# Substitutions in a minibinder against a winged helix-turn-helix regulator

The target is a winged helix-turn-helix transcriptional regulator from Verrucomicrobiota.

Target sequence: MRQTLLHGLFPQVRAEILRLLFTNPRTELYVRELARLSGLSLQTVQDELAKLEAARLIVSQSNGYHRFYRADSKHPLYATLRKLVVRASSRAKPQPKARGQRRARARRSKDQ

Starting binder: DDPLSPKEVFFIARAITAALEGMSPEDFRRDAERNYERFKRRFGPEDLPPLTPDDLEYALRLFRLLLRRQ

Predicted structure:
Amino acid sequence: MRQTLLHGLFPQVRAEILRLLFTNPRTELYVRELARLSGLSLQTVQDELAKLEAARLIVSQSNGYHRFYRADSKHPLYATLRKLVVRASSRAKPQPKARGQRRARARRSKDQ
Amino acid sequence: DDPLSPKEVFFIARAITAALEGMSPEDFRRDAERNYERFKRRFGPEDLPPLTPDDLEYALRLFRLLLRRQ
């Protein structure tokens, strides 16, 4: 489970989707891939994708069989949000336990 | 291409949260004011200055951009 600043700013599902779609602007992912890469349930991911798409932060496209999602580069805040995601993904979140995380930066008092 | 300030990071994150939760601009303003002290304690140095009226105006601008769906 990732414990970066991004995960302190947003709920886990939102932080993971933003990380996966905004770190590399060329990334396009299916719902199932997003669930697999985030380690969250399909329903949890679907619900969040619907919210993010309604806010126009992401877009989806169908190839007739699957729907894939990507960051909406036309949103007025796209560049700003990408800066936030990249910066916040490289900063460790303070943790009560000193245990390593998947992209952990063990810089806090106690991991785990 | 300037890096985001800690206040900007906070406002962007809160504005997104508020937009996705369907907050009014008035509710967002109160949410930002209420949550800024928590953000300072958890993520920022204690020397971050208090919110100013200009800060809140900036935050409301961000929020309104997130509300534009047409």
């Amino acid at each position: 489970m990732r414990q970066t600043l991004l995960h302190g700013l947003f709920p886990q599902v939102r932080a993971e989707i933003l990380r996966l779609l905004f770190t590399n602007p060329r990334t396009e992912l299916y719902v199932r891939e997003l669930a697999r890469l985030s380690g969250l349930s399909l329903q949890t991911v679907q619900d969040e994708l619907a919210k993010l798409e309604a806010a126009r932060l992401i877009v989806s496209q169908s190839n007739g069989y699957h729907r894939f999602y990507r960051a909406d580069s036309k949103h007025p805040l796209y560049a700003t949000l990408r800066k936030l995601v990249v910066r916040a993904s490289s900063r460790a979140k303070p943790q009560p336990k000193a245990r390593g995380q998947r992209r952990a930066r063990a810089r806090r008092s106690k991991d785990q | 291409d300037d890096p985001l300030s800690p206040k900007e990071v906070f406002f962007i994150a809160r504005a997104i949260t508020a937009a996705l939760e369907g907050m009014s601009p008035e509710d967002f303003r109160r949410d930002a004011e209420r949550n800024y002290e928590r953000f300072k304690r958890r993520f920022g140095p204690e020397d971050l200055p208090p919110l100013t009226p200009d800060d809140l105006e900036y935050a409301l601008r961000l929020f309104r951009l997130l509300l534009r769906r047409q």

Every structure and every effect on binding described here is predicted by computation rather than measured.

## I16D

Ile16, in the binder's first helix, lies against the target's Phe10, Leu57 and Leu81. What happens when it becomes aspartate?

Predicted affinity falls sharply, and the binder can no longer be placed on the target with confidence. The likely cause is the cost of burying a charge among nonpolar side chains, which cannot replace the water it sheds. The starting design remains the incumbent, the best so far.

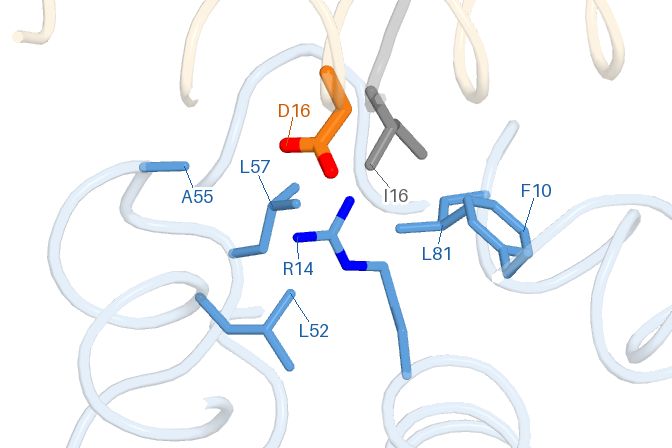
I16D is shown with the old side chain in gray, the new one in orange, and target residues including Phe10, Leu57 and Leu81 in blue. These views use one predicted model apiece and draw its polar contacts as dashes; only those that persist from model to model count as bonds in the text.

## F43Y

In the binder's second helix, Phe43 touches the target's Leu5 and Gly8. Does adding the hydroxyl of tyrosine matter?

Predicted affinity is about the same, so the incumbent stays. Tyr43 hydrogen-bonds to the backbone of target Gly8 and rests on target Pro94, while binder Phe39 loses contact with target Leu9. The gains and losses may simply cancel.

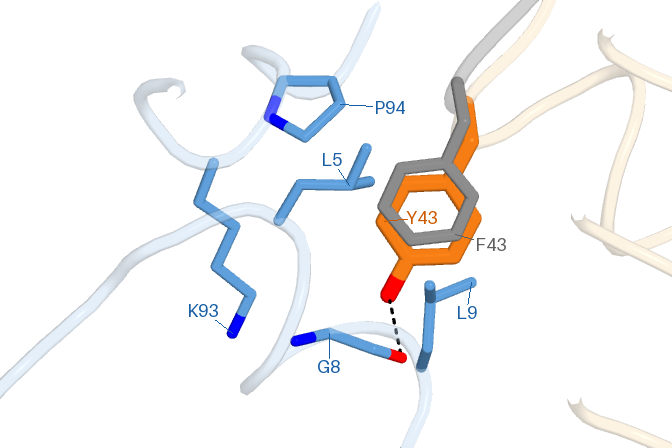
F43Y appears with target residues Leu5, Gly8, Leu9 and Pro94.

## P3S

Pro3 sits in the binder's opening loop, with no lasting target contact. What does a more flexible serine do there?

The calculation has no real preference, and proline is kept. Ser3 finds no steady partner either, which suggests that this side chain has little part in the interface.

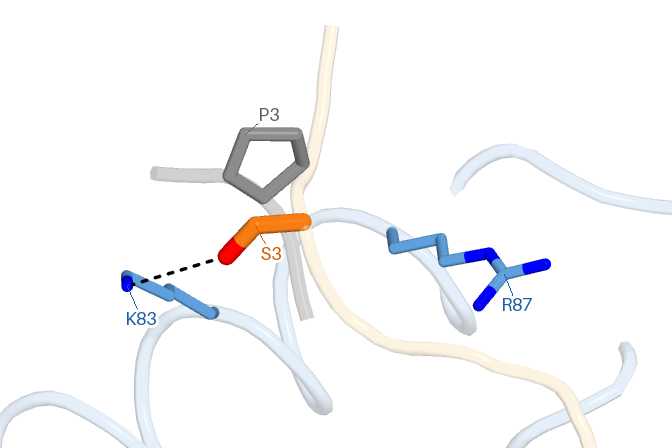
P3S is drawn with the target's Lys83 and Arg87.

## V9P

Binder Val9, early in the first helix, contacts the target's Leu9. How does proline fare in its place?

The variant is expected to bind about as well as the incumbent and is not adopted. Pro9 leans on target Leu84 instead. Proline often disrupts helices, but it is probably tolerated so near the start of one, and it still offers a small nonpolar surface.

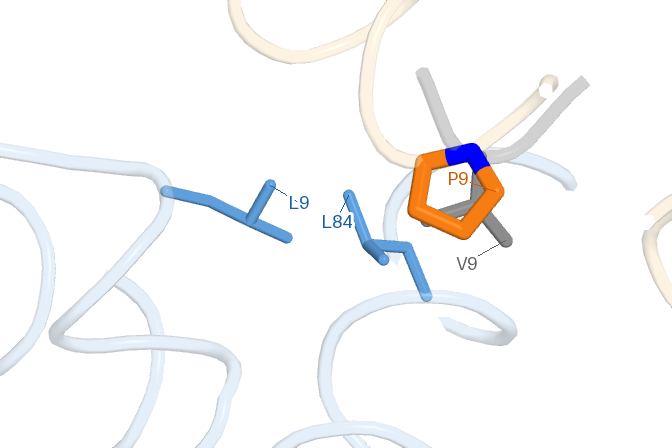
V9P is shown alongside target Leu9 and Leu84.

## A13M

Ala13, in the binder's first helix, meets the target's Leu9 and Phe10. What comes of lengthening it to methionine?

This substitution is expected to hurt, so alanine stays. Met13 keeps those partners and reaches target Leu6 and Leu84, but binder Val9 loses target Leu9, and binder Ile12 loses target Leu84. The larger side chain seems to make room at its neighbors' expense.

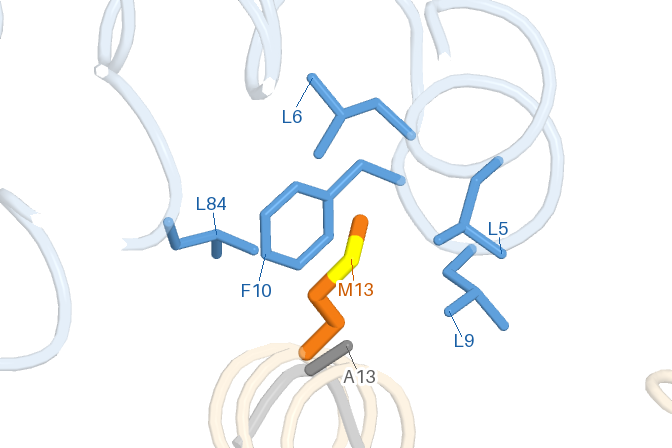
A13M is seen among target residues Leu6, Leu9, Phe10 and Leu84.

## T17N

Thr17, in the binder's first helix, only grazes the target's Phe10 and Arg14. Does asparagine behave differently?

Predicted affinity rises, and T17N becomes the incumbent. Asn17 lies against target Phe10 and forms hydrogen bonds with the target's Leu9 backbone and with its Arg14. An amide reaches farther than threonine's hydroxyl and has separate donor and acceptor groups, which probably lets it bridge these partners.

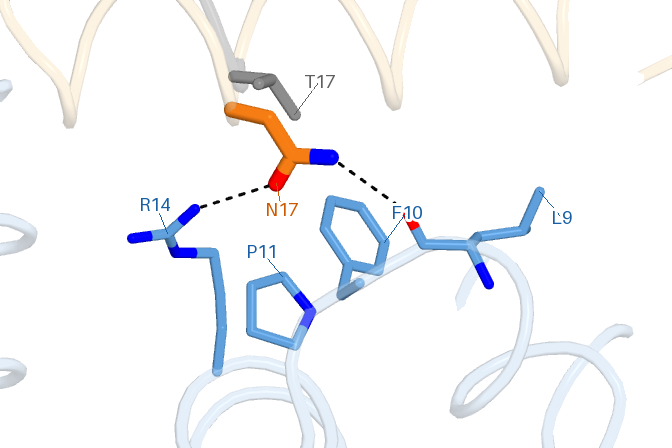
T17N is drawn with target Leu9, Phe10, Pro11 and Arg14.

## N17T/R68V

Binder Asn17, which engages target Leu9, Phe10 and Arg14, returns to threonine. Arg68, in the binder's third helix and touching target Ala54, becomes valine. How does the pair compare with the incumbent?

It is disfavored by the calculation and dropped. Thr17 merely brushes target Phe10 and Arg14, and Val68 skims target Ala54, Ala55 and Arg56. Binder Arg69 also no longer sits near the like charge of target Arg56. Given the result for T17N alone, losing the amide's hydrogen bonds is the likeliest cause; the share of R68V is unknown.

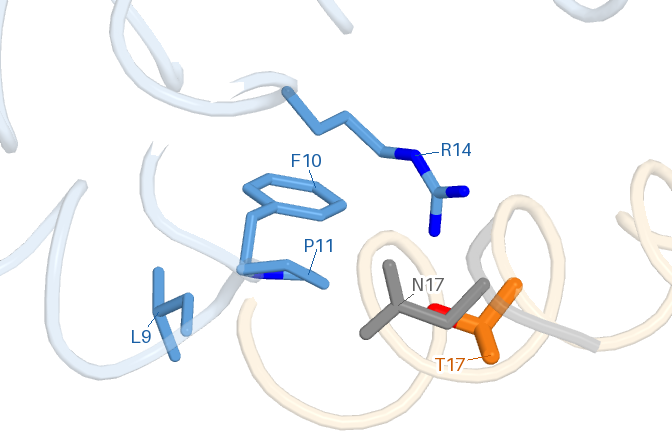
N17T appears beside target Leu9, Phe10 and Arg14.

## F39N/R68I

Phe39, in the binder's second helix, has only a glancing contact with target Leu9, while binder Arg68 rests on target Ala54. What if they become asparagine and isoleucine?

Predicted affinity holds level, and the incumbent stands. Asn39 has no steady partner, and Ile68 still meets target Ala54. Binder Asp1 gains a salt bridge to target Lys83, binder Phe43 leaves target Leu5, and binder Arg69 is no longer close to target Arg56. Neither replaced side chain looks essential, though opposing effects could be hidden.

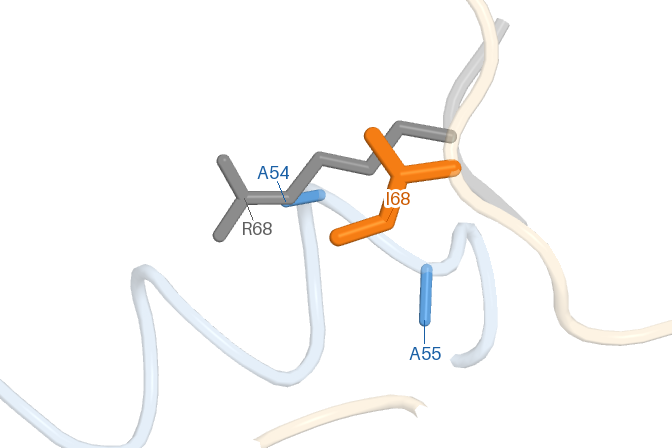
R68I is shown with the target's Ala54 and Ala55.

## R41V/R68T

Second-helix Arg41 of the binder grazes target Lys97, and binder Arg68 contacts target Ala54. Does exchanging these positive residues for valine and threonine make a difference?

The calculation finds little, and neither substitution is retained. Val41 lightly touches target Gln95 and Lys97, and Thr68 just reaches target Ala54. Binder Arg69 again parts from target Arg56, so relieving that pairing of like charges does not appear to guarantee a gain.

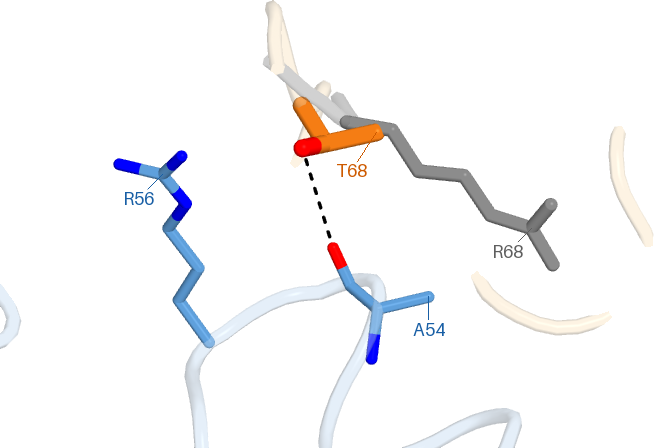
R68T is drawn near target Ala54 and Arg56.

## V9M/R69S

Binder Val9 touches target Leu9, and the binder's third-helix Arg69 lies against the similarly charged target Arg56. What follows when they become methionine and serine?

The variant is expected to be a stronger binder and takes over as the incumbent, now V9M/T17N/R69S. Met9 spans target Leu5, Leu84 and Arg87, and Ser69 meets target His75. Binder Phe39 and Gln70 pick up target Leu5 and Ala55, respectively, while binder Leu66 loses target Leu57. Methionine plausibly fills nonpolar space beyond valine's reach, and serine removes a likely repulsion, but neither substitution is tested alone, so the credit cannot be divided.

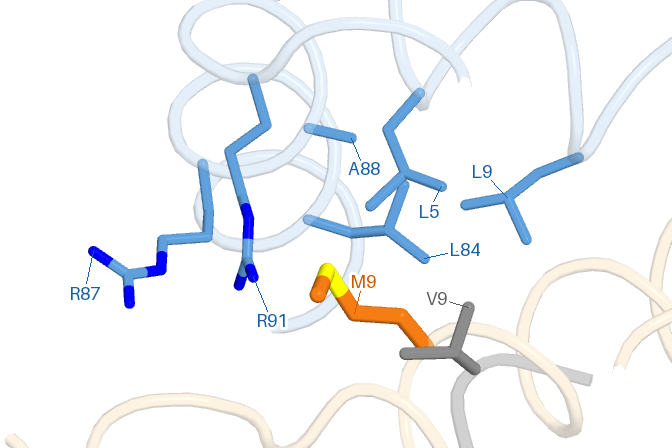
V9M is seen with target residues including Leu5, Leu9, Leu84 and Arg87.

## L62N/L65A

In the binder's third helix, Leu62 contacts target Leu77, and Leu65 covers target Pro76 and Leu77. How do asparagine and alanine serve in their places?

Predicted affinity falls, and both leucines are kept. Neither new residue holds a steady contact, and binder Ser69 loses target His75. A polar side chain and a very short one presumably leave this nonpolar patch poorly covered, though either could account for most of the loss.

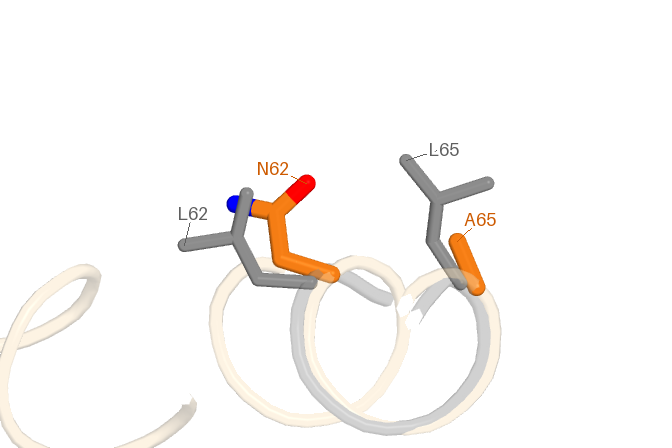
L62N/L65A is shown with the old binder laid onto the new pose and no target residue near enough to draw.

## D2P

Asp2, in the binder's opening loop, hydrogen-bonds through its backbone to target Lys83. What does proline change?

The substitution is expected neither to help nor to hurt, and it is left out. Pro2 keeps the bond, and the backbone of binder Leu4 gains one to target Arg87. A contact made by the main chain probably depends little on the side chain.

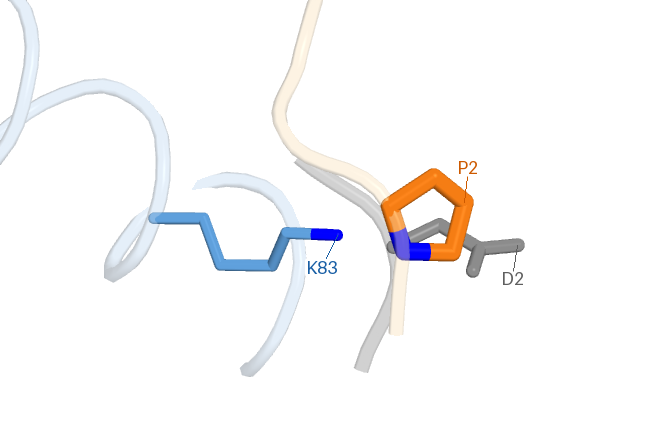
D2P appears next to target Lys83.

## I12L

Ile12, in the binder's first helix, sits against target Thr80 and Leu84. Does moving its branch point, to give leucine, matter?

Predicted affinity is essentially unchanged, so isoleucine stays. Leu12 keeps both partners and adds target Leu81. Binder Leu4 and Ile16 gain target Thr80 and Leu57, respectively, and binder Ser69 hydrogen-bonds to target His75. Either isomer seems to fit, and the added contacts bring no clear advantage.

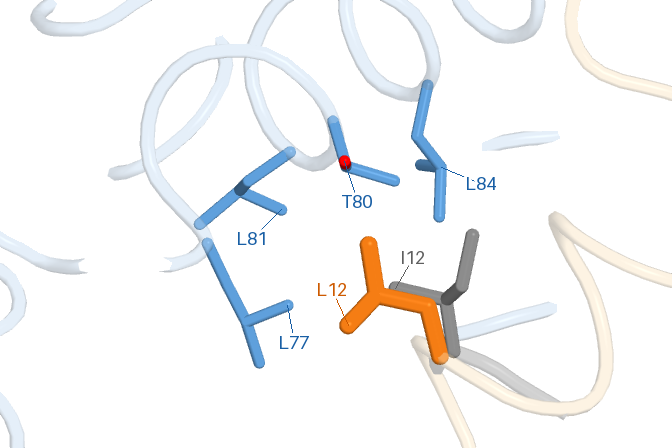
I12L is drawn among target Leu77, Thr80, Leu81 and Leu84.

## D2P/F43Q

Binder Asp2 bonds through its backbone to target Lys83, and in the incumbent, binder Phe43 lies on the target's loop residues Lys93 and Pro94. What do proline and glutamine do together?

The calculation rates the variant about level with the incumbent, which remains. Pro2 preserves the backbone bond, while Gln43 only skims target Pro94. Binder Leu4 gains a backbone bond to target Arg87, and binder Phe39 loses target Leu5. The aromatic contact with this target loop appears dispensable.

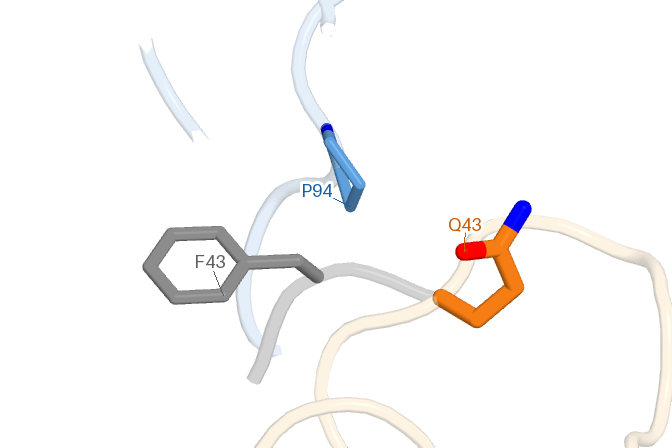
F43Q is shown with target Pro94, the old binder superimposed on the new pose.

## D2P/R42E

Proline again replaces binder Asp2, the backbone partner of target Lys83. Glutamate replaces the binder's second-helix Arg42, which brushes target Pro94, Gln95 and Pro96. How does this combination fare?

Predicted affinity hardly moves, and the pair is set aside. Both positions keep their contacts, and binder Leu4 adds its backbone bond to target Arg87. Position 42 is probably too peripheral for a charge reversal to register.

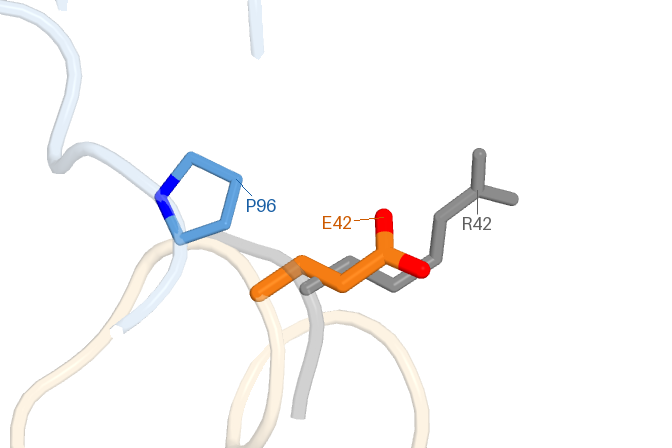
R42E is drawn beside target Pro96.

## F10M/E21K

In the binder's first helix, Phe10 just reaches target Leu9, and Glu21 has no steady target partner. What is the effect of methionine and lysine here?

The variant is expected to be a weaker binder and is discarded. Met10 still only grazes target Leu9, and Lys21 finds no partner, so their own contacts do not explain the result. Elsewhere, binder Phe39 loses target Leu5 and Leu9, while binder Ser69 gains a hydrogen bond to target His75. Altered packing within the binder, or added positive charge facing an arginine-rich target, could be responsible.

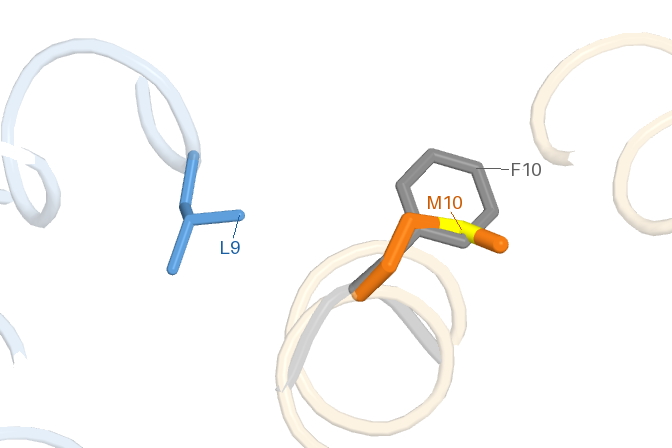
F10M appears with the target's Leu9.

## T52S

Thr52 lies in a binder loop and makes no lasting target contact. Does trimming it to serine have any effect?

The calculation is indifferent, and threonine stays. Ser52 likewise has no steady partner, which probably explains the result. Binder Leu4 gains the backbone bond to target Arg87, again without evident benefit.

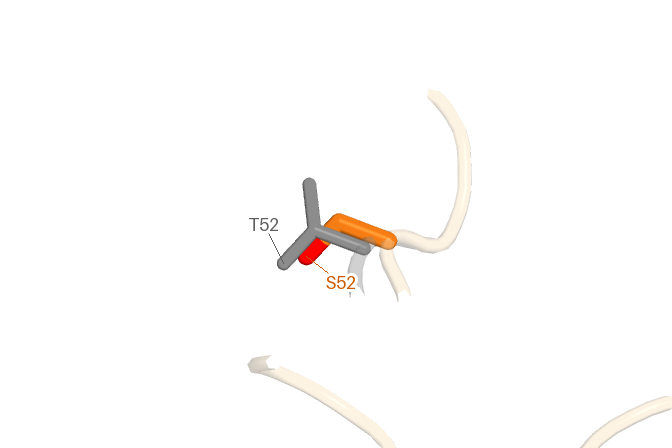
T52S is shown with no target residue close enough to include.

## R42E/L66V

Binder Arg42 lightly touches target Pro94, Gln95 and Pro96, and the binder's third-helix Leu66 rests on target Leu77. What happens with glutamate and valine?

Predicted binding stays about the same, as does the choice of incumbent. Glu42 brushes target Pro94, Val66 only skims target Ala55 and Leu77, and binder Ser69 hydrogen-bonds to target His75. Close contact from position 66 seems not to be required in this combination.

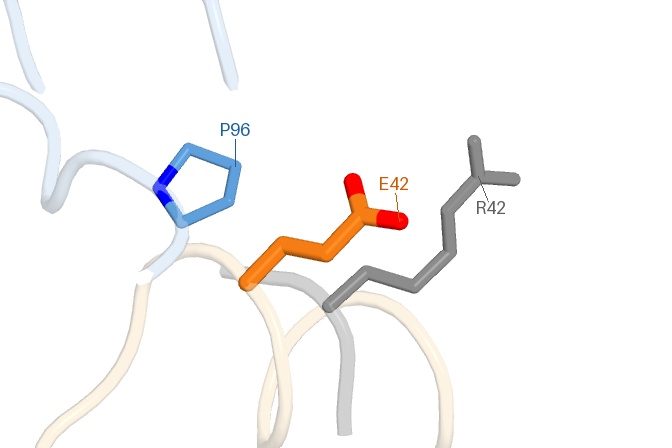
R42E is seen near target Pro96.

## F43Q

Binder Phe43 contacts target Lys93 and Pro94. How does glutamine do there as the only substitution?

It is neither favored nor disfavored by the calculation, and phenylalanine is retained. Gln43 lies against target Pro94, and binder Leu4 gains the backbone bond to target Arg87. Together with F43Y, this suggests a permissive position.

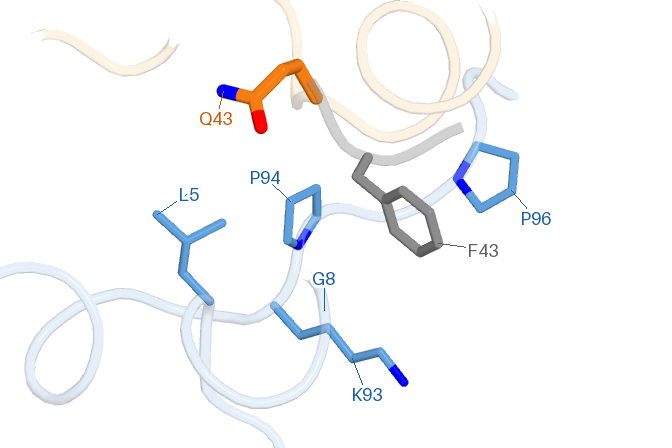
F43Q is drawn with target residues including Leu5, Gly8, Lys93 and Pro94.

## V9M/T17N/R69S and what the target asks of a binder

The best design overall carries V9M/T17N/R69S. Its predicted affinity is far above that of the start, and its interface is modelled with confidence.

Final sequence: DDPLSPKEMFFIARAINAALEGMSPEDFRRDAERNYERFKRRFGPEDLPPLTPDDLEYALRLFRLLLRSQ

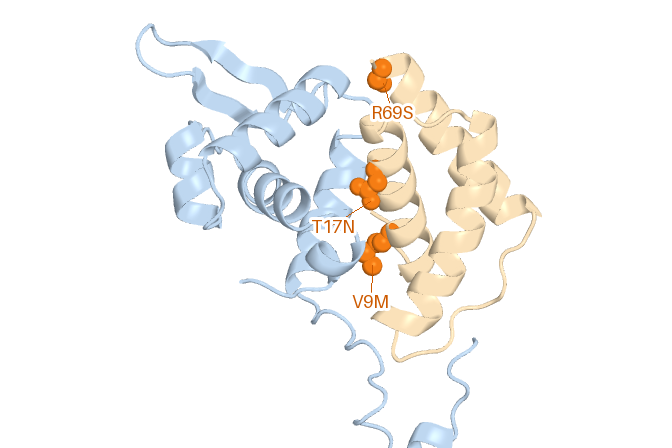
The final complex shows the target in pale blue, the binder in pale orange, and the side chains changed by V9M/T17N/R69S as orange spheres.

The predictions favor a binder whose first helix lays a nonpolar face over the target's Leu5, Leu9, Phe10, Leu81 and Leu84. That means a hydrophobic residue such as isoleucine at binder position 16, a small one such as alanine at 13, and isoleucine or leucine at 12. Binder Leu4 and Leu20 extend this surface, though neither is varied. At binder position 17, the calculation prefers asparagine, whose amide can bond to the target's Leu9 backbone and Arg14.

On the binder's third helix, the predictions favor keeping Leu62 and Leu65 together over target Pro76 and Leu77. Binder Met9 and Ser69 are favored as a pair, combining a long nonpolar side chain near target Leu5 and Leu84 with a small neutral one in place of an arginine beside target Arg56.

The calculation disfavors aspartate at binder position 16, methionine's bulk at 13, the joint loss of Leu62 and Leu65, and the combination F10M/E21K. The binder's loop positions 2, 3 and 52 and second-helix positions 39, 41, 42 and 43 tolerate the substitutions tried, with no clear change in predicted affinity.